Substitutions in an antibody Fv against a PepSY-like protein

The target was a putative beta-lactamase-inhibitor-like PepSY-like domain-containing protein from Bacteroidota.

Target sequence: MKKLATMLFLFVGMTINAQESVVTQNELPQEAQSFIKKHFSQYTLDYIILDKEYFSSDDYTVRFSEGLKIEFNEKGEWTEIDGNYTEIPTEFISKNITSYVKAKFANTRIVKIEKGFFGTQEVKLSNGLELEFDSKGNFKRVDD

Starting heavy (HC) and light (LC) variable domains, each numbered sequentially: VH: EVQLVESGGGLVQPGKSLKLSCEASGFTFSKMHMHWVRQAPGRGLESVAYIKKDGSSKKYADAVKGRFTVSRDNAKNLLFLQMNILKSEDTAMYYCARGSVAFDYWGQGTMVTVSS VL: DIQMTQSPSSLPASLGDRVTINCQASQDINTVLNWYQQKPGKAPKLLIYYADNLYDGVPSRFSGSGSGRDSSFTISSLESEDIGSYYCQQTLDRLGTFGPGTKLEIK

Here is the predicted structure of the unmutated complex.
Amino acid sequence: MKKLATMLFLFVGMTINAQESVVTQNELPQEAQSFIKKHFSQYTLDYIILDKEYFSSDDYTVRFSEGLKIEFNEKGEWTEIDGNYTEIPTEFISKNITSYVKAKFANTRIVKIEKGFFGTQEVKLSNGLELEFDSKGNFKRVDD
Amino acid sequence: EVQLVESGGGLVQPGKSLKLSCEASGFTFSKMHMHWVRQAPGRGLESVAYIKKDGSSKKYADAVKGRFTVSRDNAKNLLFLQMNILKSEDTAMYYCARGSVAFDYWGQGTMVTVSS
Amino acid sequence: DIQMTQSPSSLPASLGDRVTINCQASQDINTVLNWYQQKPGKAPKLLIYYADNLYDGVPSRFSGSGSGRDSSFTISSLESEDIGSYYCQQTLDRLGTFGPGTKLEIK
């Protein structure tokens, strides 16, 4: 009775959200598959959620067993990479951004990057600071 | 298409309360910071309140601190402004706006008149 | 709190004129400054963000420049549809602060 109830809650919890579905790696856009293979091959894929939006673009959330998360748009371009307070790979991040962080915040690591509206790039550092850069990687402000 | 529709304005007496609503559509509301901006008749624009996209951070103009509270319901695509202890100087058109770098979409506004 | 000023407060101009509006901040705001146009009875419309970036759909006769404490906004050749009020806004902090506005009129 308790085992069946627990399984039912887990399955119902996963299916309550009609706009979200679990998908396989082959259902990701090809660019997202290539990006993961190139930069995140050391990480273990856990699961992928497709979030279908009626009035905006669909997106994919890829979760890894190590606690890392990547979000992609429907074209397979990453929109967020969250290391869950651990350092993320930086080869795909603008050199303007990585050079600025190295020069101004030398004892920190990048633990999250998120693309925003107007092409902004928001970077979270290991010390808790959040930095905003424009689409060209020029520093604009310390956020908050 | 992006739409922001304010409601809840009207005539109120000084010292009373009013709650404004803004309904958002045409974009992912939970991924945008939101703002309230007001404009007294014949006057310039004045920022009133800011709320972070996840609701975890809020900021207020000095003129309204302690009297106004901004909130949001991301499941329902709603932004709110609770206005308490209203004063005659709060008389204005109140706009909701979505913002990140700049405020690219604004509602039509709702008029609040505070008069005895 | 970051205070914004604008000059002039009122600007009569003729069609075809080059029009310039200035904005000053009480502190260094980098290029985190925006420009808006407002027609009577309407909500403001975004023209320029990050001091010099033209928002999508805004005519190329509009431009902006500046950094630090001083910024300017220019209409290269005034058209009748450009009549209205213009506001600068800093968003270095999230609340944002608007300038007092400049009313652009046909003389």

All structures here were modelled, so every effect on binding is a prediction rather than a measurement.

In round 1, LC Val32→Glu was worth a look, because it impaired predicted binding. In CDR-L1, the valine had rested against target Lys140. Glutamate formed salt bridges with target Lys140 and Arg141, and HC Lys53 gained one with target Glu122, but LC Asn30 lost its hydrogen bonds to the backbone of target Phe139 and Lys140. The new charge pairs apparently did not repay the lost packing and hydrogen bonds. The starting sequence remained the working design.

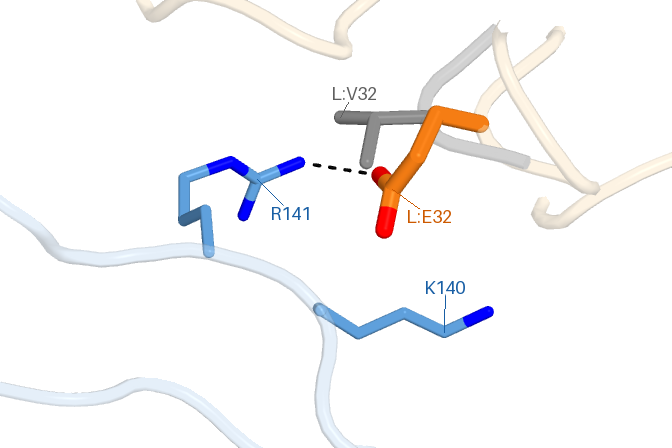
LC Val32→Glu, with the old side chain in gray, the new one in orange, and target Lys140 and Arg141 in blue. These views use one predicted model apiece and draw its polar contacts as dashes; the discussion ignores those that don't recur across predictions.

Round 2 changed the binder by LC Asp93→Trp, and the outcome was a steep decline in predicted binding. This CDR-L3 aspartate had only grazed target Arg141, yet the variant could not be placed reliably on the target. So faint a contact does not explain the loss, although the loop may have had no room for a bulky indole ring. The substitution was dropped.

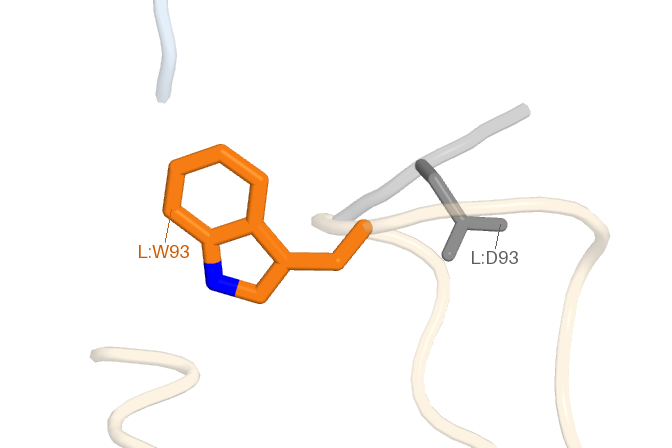
LC Asp93→Trp, overlaid on the earlier design's pose, with no target residue near enough to be drawn.

In round 3, the LC Tyr50→Ile change badly hurt predicted binding. From CDR-L2, the tyrosine had packed against target Thr120, Asp134 and Lys140 and hydrogen-bonded to target Glu132. With isoleucine, no dependable binding arrangement emerged. A short, branched hydrocarbon probably could replace neither the broad ring nor its hydroxyl, and the tyrosine stayed.

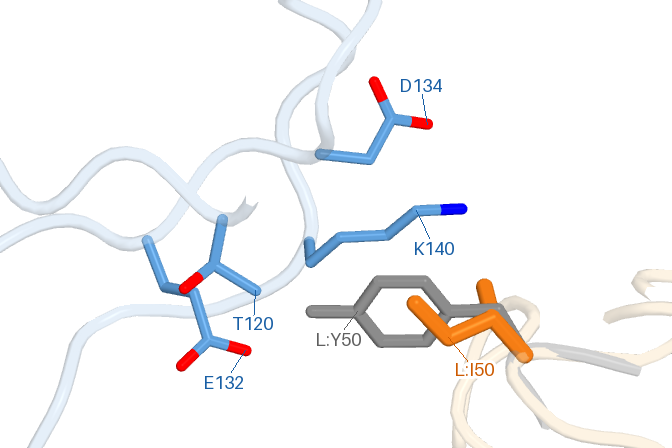
LC Tyr50→Ile, overlaid on the earlier design's pose, with target Thr120, Glu132, Asp134 and Lys140.

The HC Thr28→Ser substitution in round 4 was about neutral for predicted affinity. The CDR-H1 threonine had hydrogen-bonded to target Ser56, whereas serine only brushed that residue and target Glu53. This suggested that the hydrogen bond contributed little. The working design kept threonine.

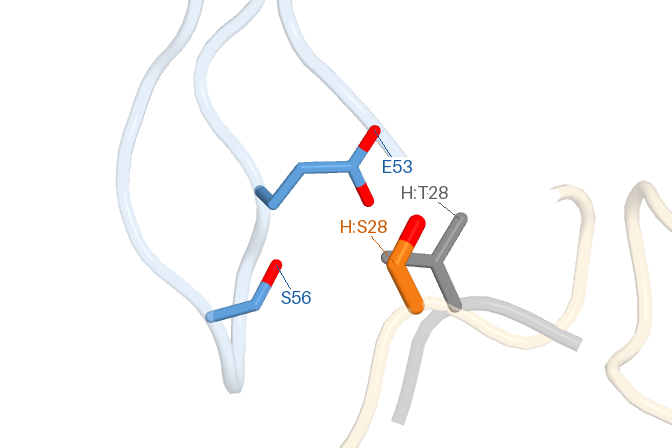
HC Thr28→Ser, with target Glu53 and Ser56.

After LC Asp93→Lys in round 5, the modelled interface was plausibly more stable. The aspartate had lain at the edge of target Arg141, and the lysine was only just in reach of target Asp144. The clearer gains came elsewhere: HC Ser100 hydrogen-bonded to target Arg141, LC Leu92 packed against that arginine, and LC Arg94 gained a backbone hydrogen bond to target Asp144. A positive charge may have suited the acidic end of the target chain, Asp143 and Asp144, and flexible lysine may have fitted where rigid tryptophan had not. This variant became the working design.

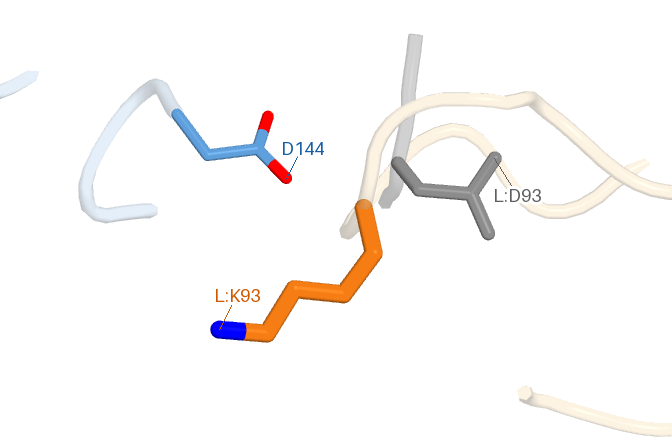
LC Asp93→Lys, with target Asp144.

Round 6 introduced LC Arg94→Lys, and the result was a decline in predicted binding. Although close to the like charge of target Arg141, this CDR-L3 arginine had formed a salt bridge with target Asp143, along with packing and a backbone hydrogen bond to target Asp144. Lysine made only a salt bridge with Asp144. Charge alone seemed insufficient, perhaps because arginine's longer reach and flat guanidinium group let it engage both aspartates. Arginine was retained.

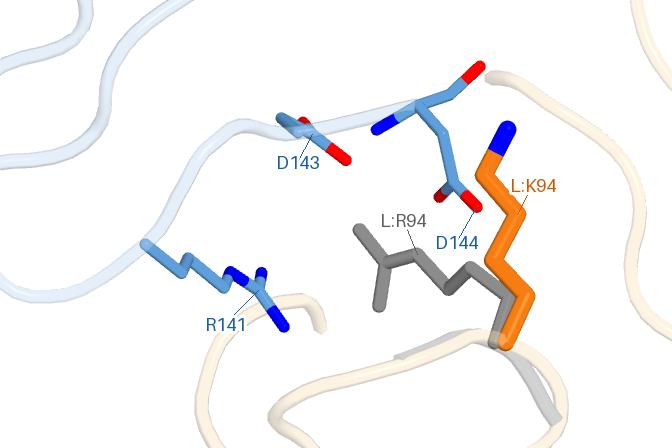
LC Arg94→Lys, with target Arg141, Asp143 and Asp144.

In round 7, the LC Tyr55→Phe change was essentially neutral for computed binding. Either ring at this CDR-L2 position lay against target Phe118, so the contact appeared to depend on the aromatic surface, with little need for the hydroxyl. The working design was unchanged.

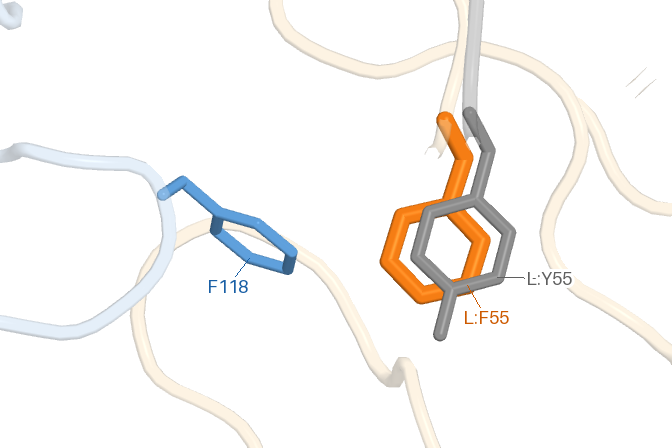
LC Tyr55→Phe, with target Phe118.

The LC Tyr50→Asn substitution in round 8 sharply reduced predicted affinity. Tyrosine had spanned target Thr120, Asp134 and Lys140 while hydrogen-bonding to target Glu132, and the asparagine variant gave no trustworthy model of the complex. Asparagine can form hydrogen bonds but is much shorter and has no ring. Together with the isoleucine result, this suggested that neither polarity nor hydrophobicity was enough without tyrosine's size and shape. Tyrosine again stayed.

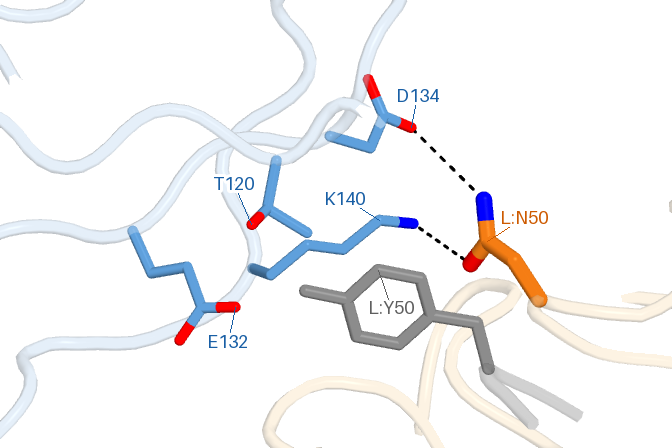
LC Tyr50→Asn, with target Thr120, Glu132, Asp134 and Lys140.

With HC Val101→Tyr in round 9, the modelled interface was plausibly less stable. The CDR-H3 valine had sat against target Phe118. Tyrosine kept that contact, extended to target Thr120 and Glu132, and hydrogen-bonded to the backbone of target Phe117. The added contacts do not explain the decline, though crowding or partial burial of the glutamate's charge might. The substitution was not kept.

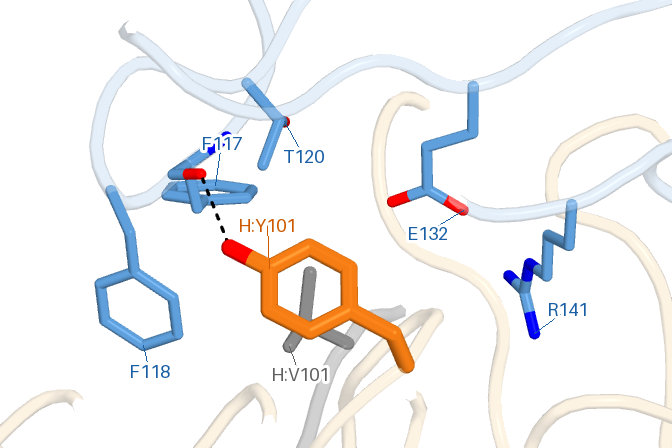
HC Val101→Tyr, with target Phe117, Phe118, Thr120, Glu132 and Arg141.

In round 10, HC Phe103→Tyr was of interest because it scarcely moved predicted binding. Neither residue made a lasting contact with the target, despite lying in CDR-H3, so the added hydroxyl presumably had no partner there. Phenylalanine remained in the working design.

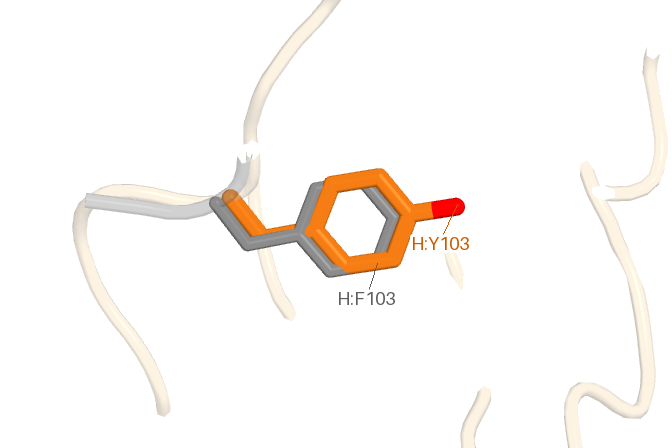
HC Phe103→Tyr, with no target residue near enough to be drawn.

Round 11 brought LC Thr31→Ile, and the outcome for predicted binding was a large decline. The CDR-L1 threonine had hydrogen-bonded to target Lys140, and with isoleucine the binder's position on the target became uncertain. Isoleucine keeps threonine's branching but replaces the hydroxyl with a larger nonpolar group, which probably deprived the lysine of a polar partner. Threonine was kept.

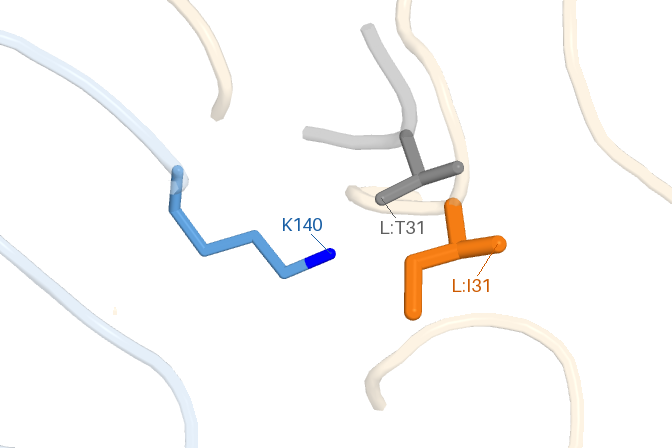
LC Thr31→Ile, with target Lys140.

In round 12, the LC Leu92→Ile change helped predicted binding. Leucine at this CDR-L3 position had packed against target Arg141. Isoleucine instead made a backbone hydrogen bond to it, as leucine had in the starting design, while HC Ser100 lost its hydrogen bond to the same arginine. Branching closer to the main chain may have steadied the loop in a useful shape, although the exchange of contacts alone does not account for the gain. The substitution joined LC Lys93 in the working design.

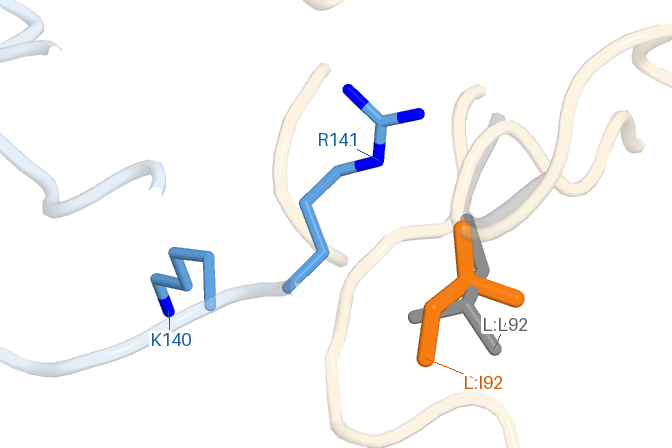
LC Leu92→Ile, with target Lys140 and Arg141.

The HC Ser100→Thr substitution in round 13 left predicted affinity about where it was. The CDR-H3 serine had made only glancing contact with target Glu122 and Glu132, and threonine formed a backbone hydrogen bond to target Arg141. That bond seemed to add little, possibly because the LC already held the arginine. Serine stayed.

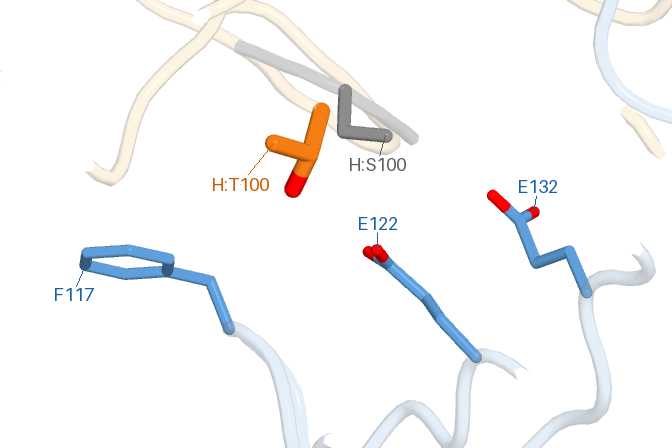
HC Ser100→Thr, with target Phe117, Glu122 and Glu132.

After HC Val101→Ile in round 14, the computed interface was plausibly less stable. Valine had packed against target Phe118 and Thr120. Isoleucine kept Phe118 but traded Thr120 for target Glu132, and HC Ser100 regained its hydrogen bond to target Arg141. As with tyrosine, a larger side chain had reached the glutamate and fared worse, suggesting that even one extra carbon was unwelcome beside that charge. Valine was retained.

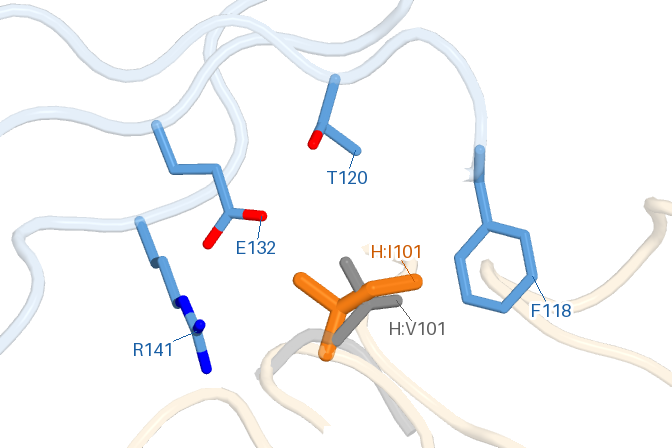
HC Val101→Ile, with target Phe118, Thr120, Glu132 and Arg141.

In round 15, HC Lys59→Gly deserved a look, because it made little difference to predicted binding. This CDR-H2 lysine had formed a salt bridge with target Asp144 at the start but only skimmed it in the working design. Glycine made no persistent contact. Elsewhere, HC Thr28 gained a hydrogen bond to target Ser56 and HC Lys52 a salt bridge with target Asp143, while LC Arg94 stopped packing against target Asp144. Either the lysine mattered little or these shifts offset its removal. The variant was not carried forward.

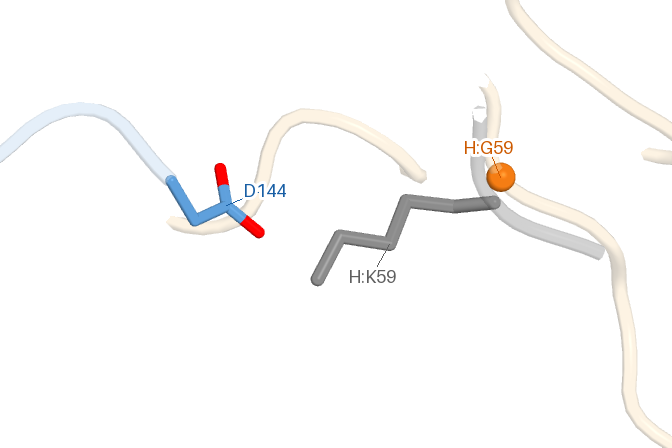
HC Lys59→Gly, with target Asp144.

Round 16 changed the binder by HC Val101→Lys, and predicted binding fell steeply. Valine had fitted against target Phe118 and Thr120, whereas the lysine variant found no convincing placement. Although acidic target residues lay nearby, a long, charged side chain probably did not suit this compact nonpolar contact. Every larger residue tried here had fared worse, and valine stayed.

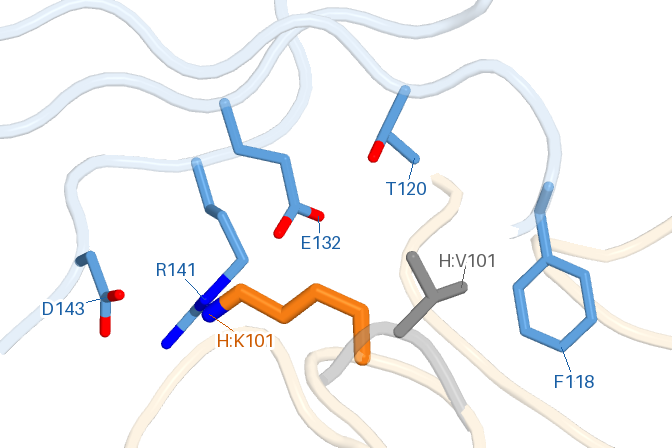
HC Val101→Lys, overlaid on the earlier design's pose, with target Phe118, Thr120, Glu132, Arg141 and Asp143.

In round 17, the LC Thr91→Ser change was roughly neutral for predicted binding. The CDR-L3 threonine had made a backbone hydrogen bond to target Arg141, which serine only brushed. The contacts do not show why losing that bond cost so little, though neighbouring LC Ile92 may have been enough to hold the arginine. Threonine remained.

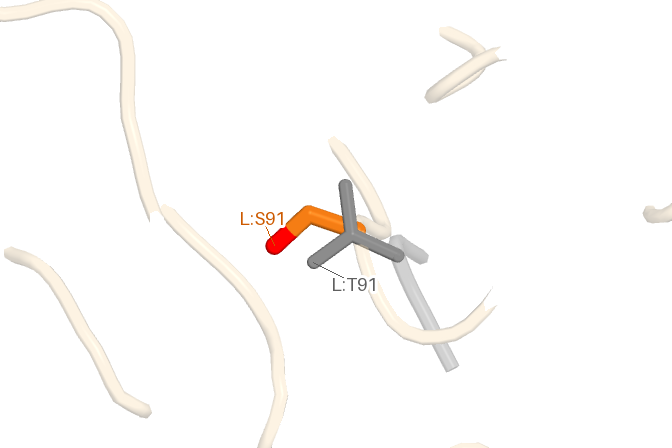
LC Thr91→Ser, with no target residue near enough to be drawn.

The best design overall carried LC Leu92→Ile/Asp93→Lys. It was predicted to bind better than the starting design, and its interface was modelled with confidence.

Final sequence: VH: EVQLVESGGGLVQPGKSLKLSCEASGFTFSKMHMHWVRQAPGRGLESVAYIKKDGSSKKYADAVKGRFTVSRDNAKNLLFLQMNILKSEDTAMYYCARGSVAFDYWGQGTMVTVSS VL: DIQMTQSPSSLPASLGDRVTINCQASQDINTVLNWYQQKPGKAPKLLIYYADNLYDGVPSRFSGSGSGRDSSFTISSLESEDIGSYYCQQTIKRLGTFGPGTKLEIK

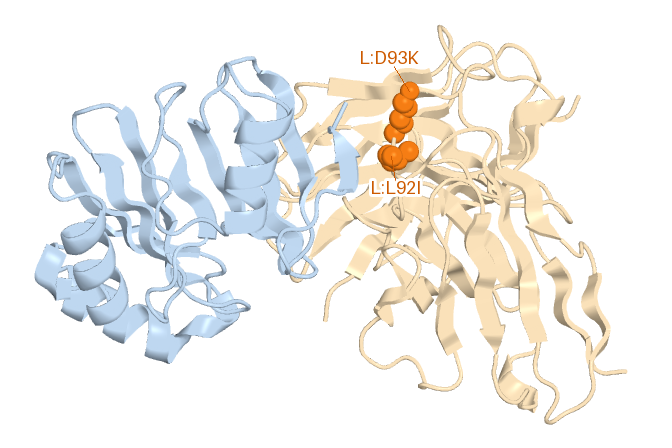
The whole final complex, with the target in pale blue, the binder in pale orange, and the side chains from LC Leu92→Ile/Asp93→Lys as orange spheres.

Overall, the predictions favored a binder that preserved the LC contacts around target Lys140. These called for a tyrosine at LC position 50, with its ring packed against the target and a hydrogen bond to target Glu132, a small polar threonine at LC position 31, and a nonpolar valine at LC position 32, with LC Asn30 bonded to the target backbone. At target Phe118, they favored compact HC Val101. HC Asp104 and LC Leu46, Tyr49 and Tyr55 also lined that ring, and phenylalanine served about equally at LC position 55. HC Met32 lay against target Phe117, and HC Lys31, Lys52 and Lys53 paired with target Glu71, Glu130 and Glu114, respectively, though those positions were never varied.

Along target Arg141 to Asp144, the predictions favored branched LC Ile92, flexible and positive LC Lys93, and arginine over lysine at LC position 94. The substitutions tried at HC positions 28, 59, 100 and 103 and LC position 91 were tolerated without gain. The changes to avoid, by these predictions, were enlarging HC Val101, replacing LC Tyr50 with a smaller nonaromatic residue, making LC Thr31 hydrophobic, and placing glutamate at LC position 32 or tryptophan at LC position 93.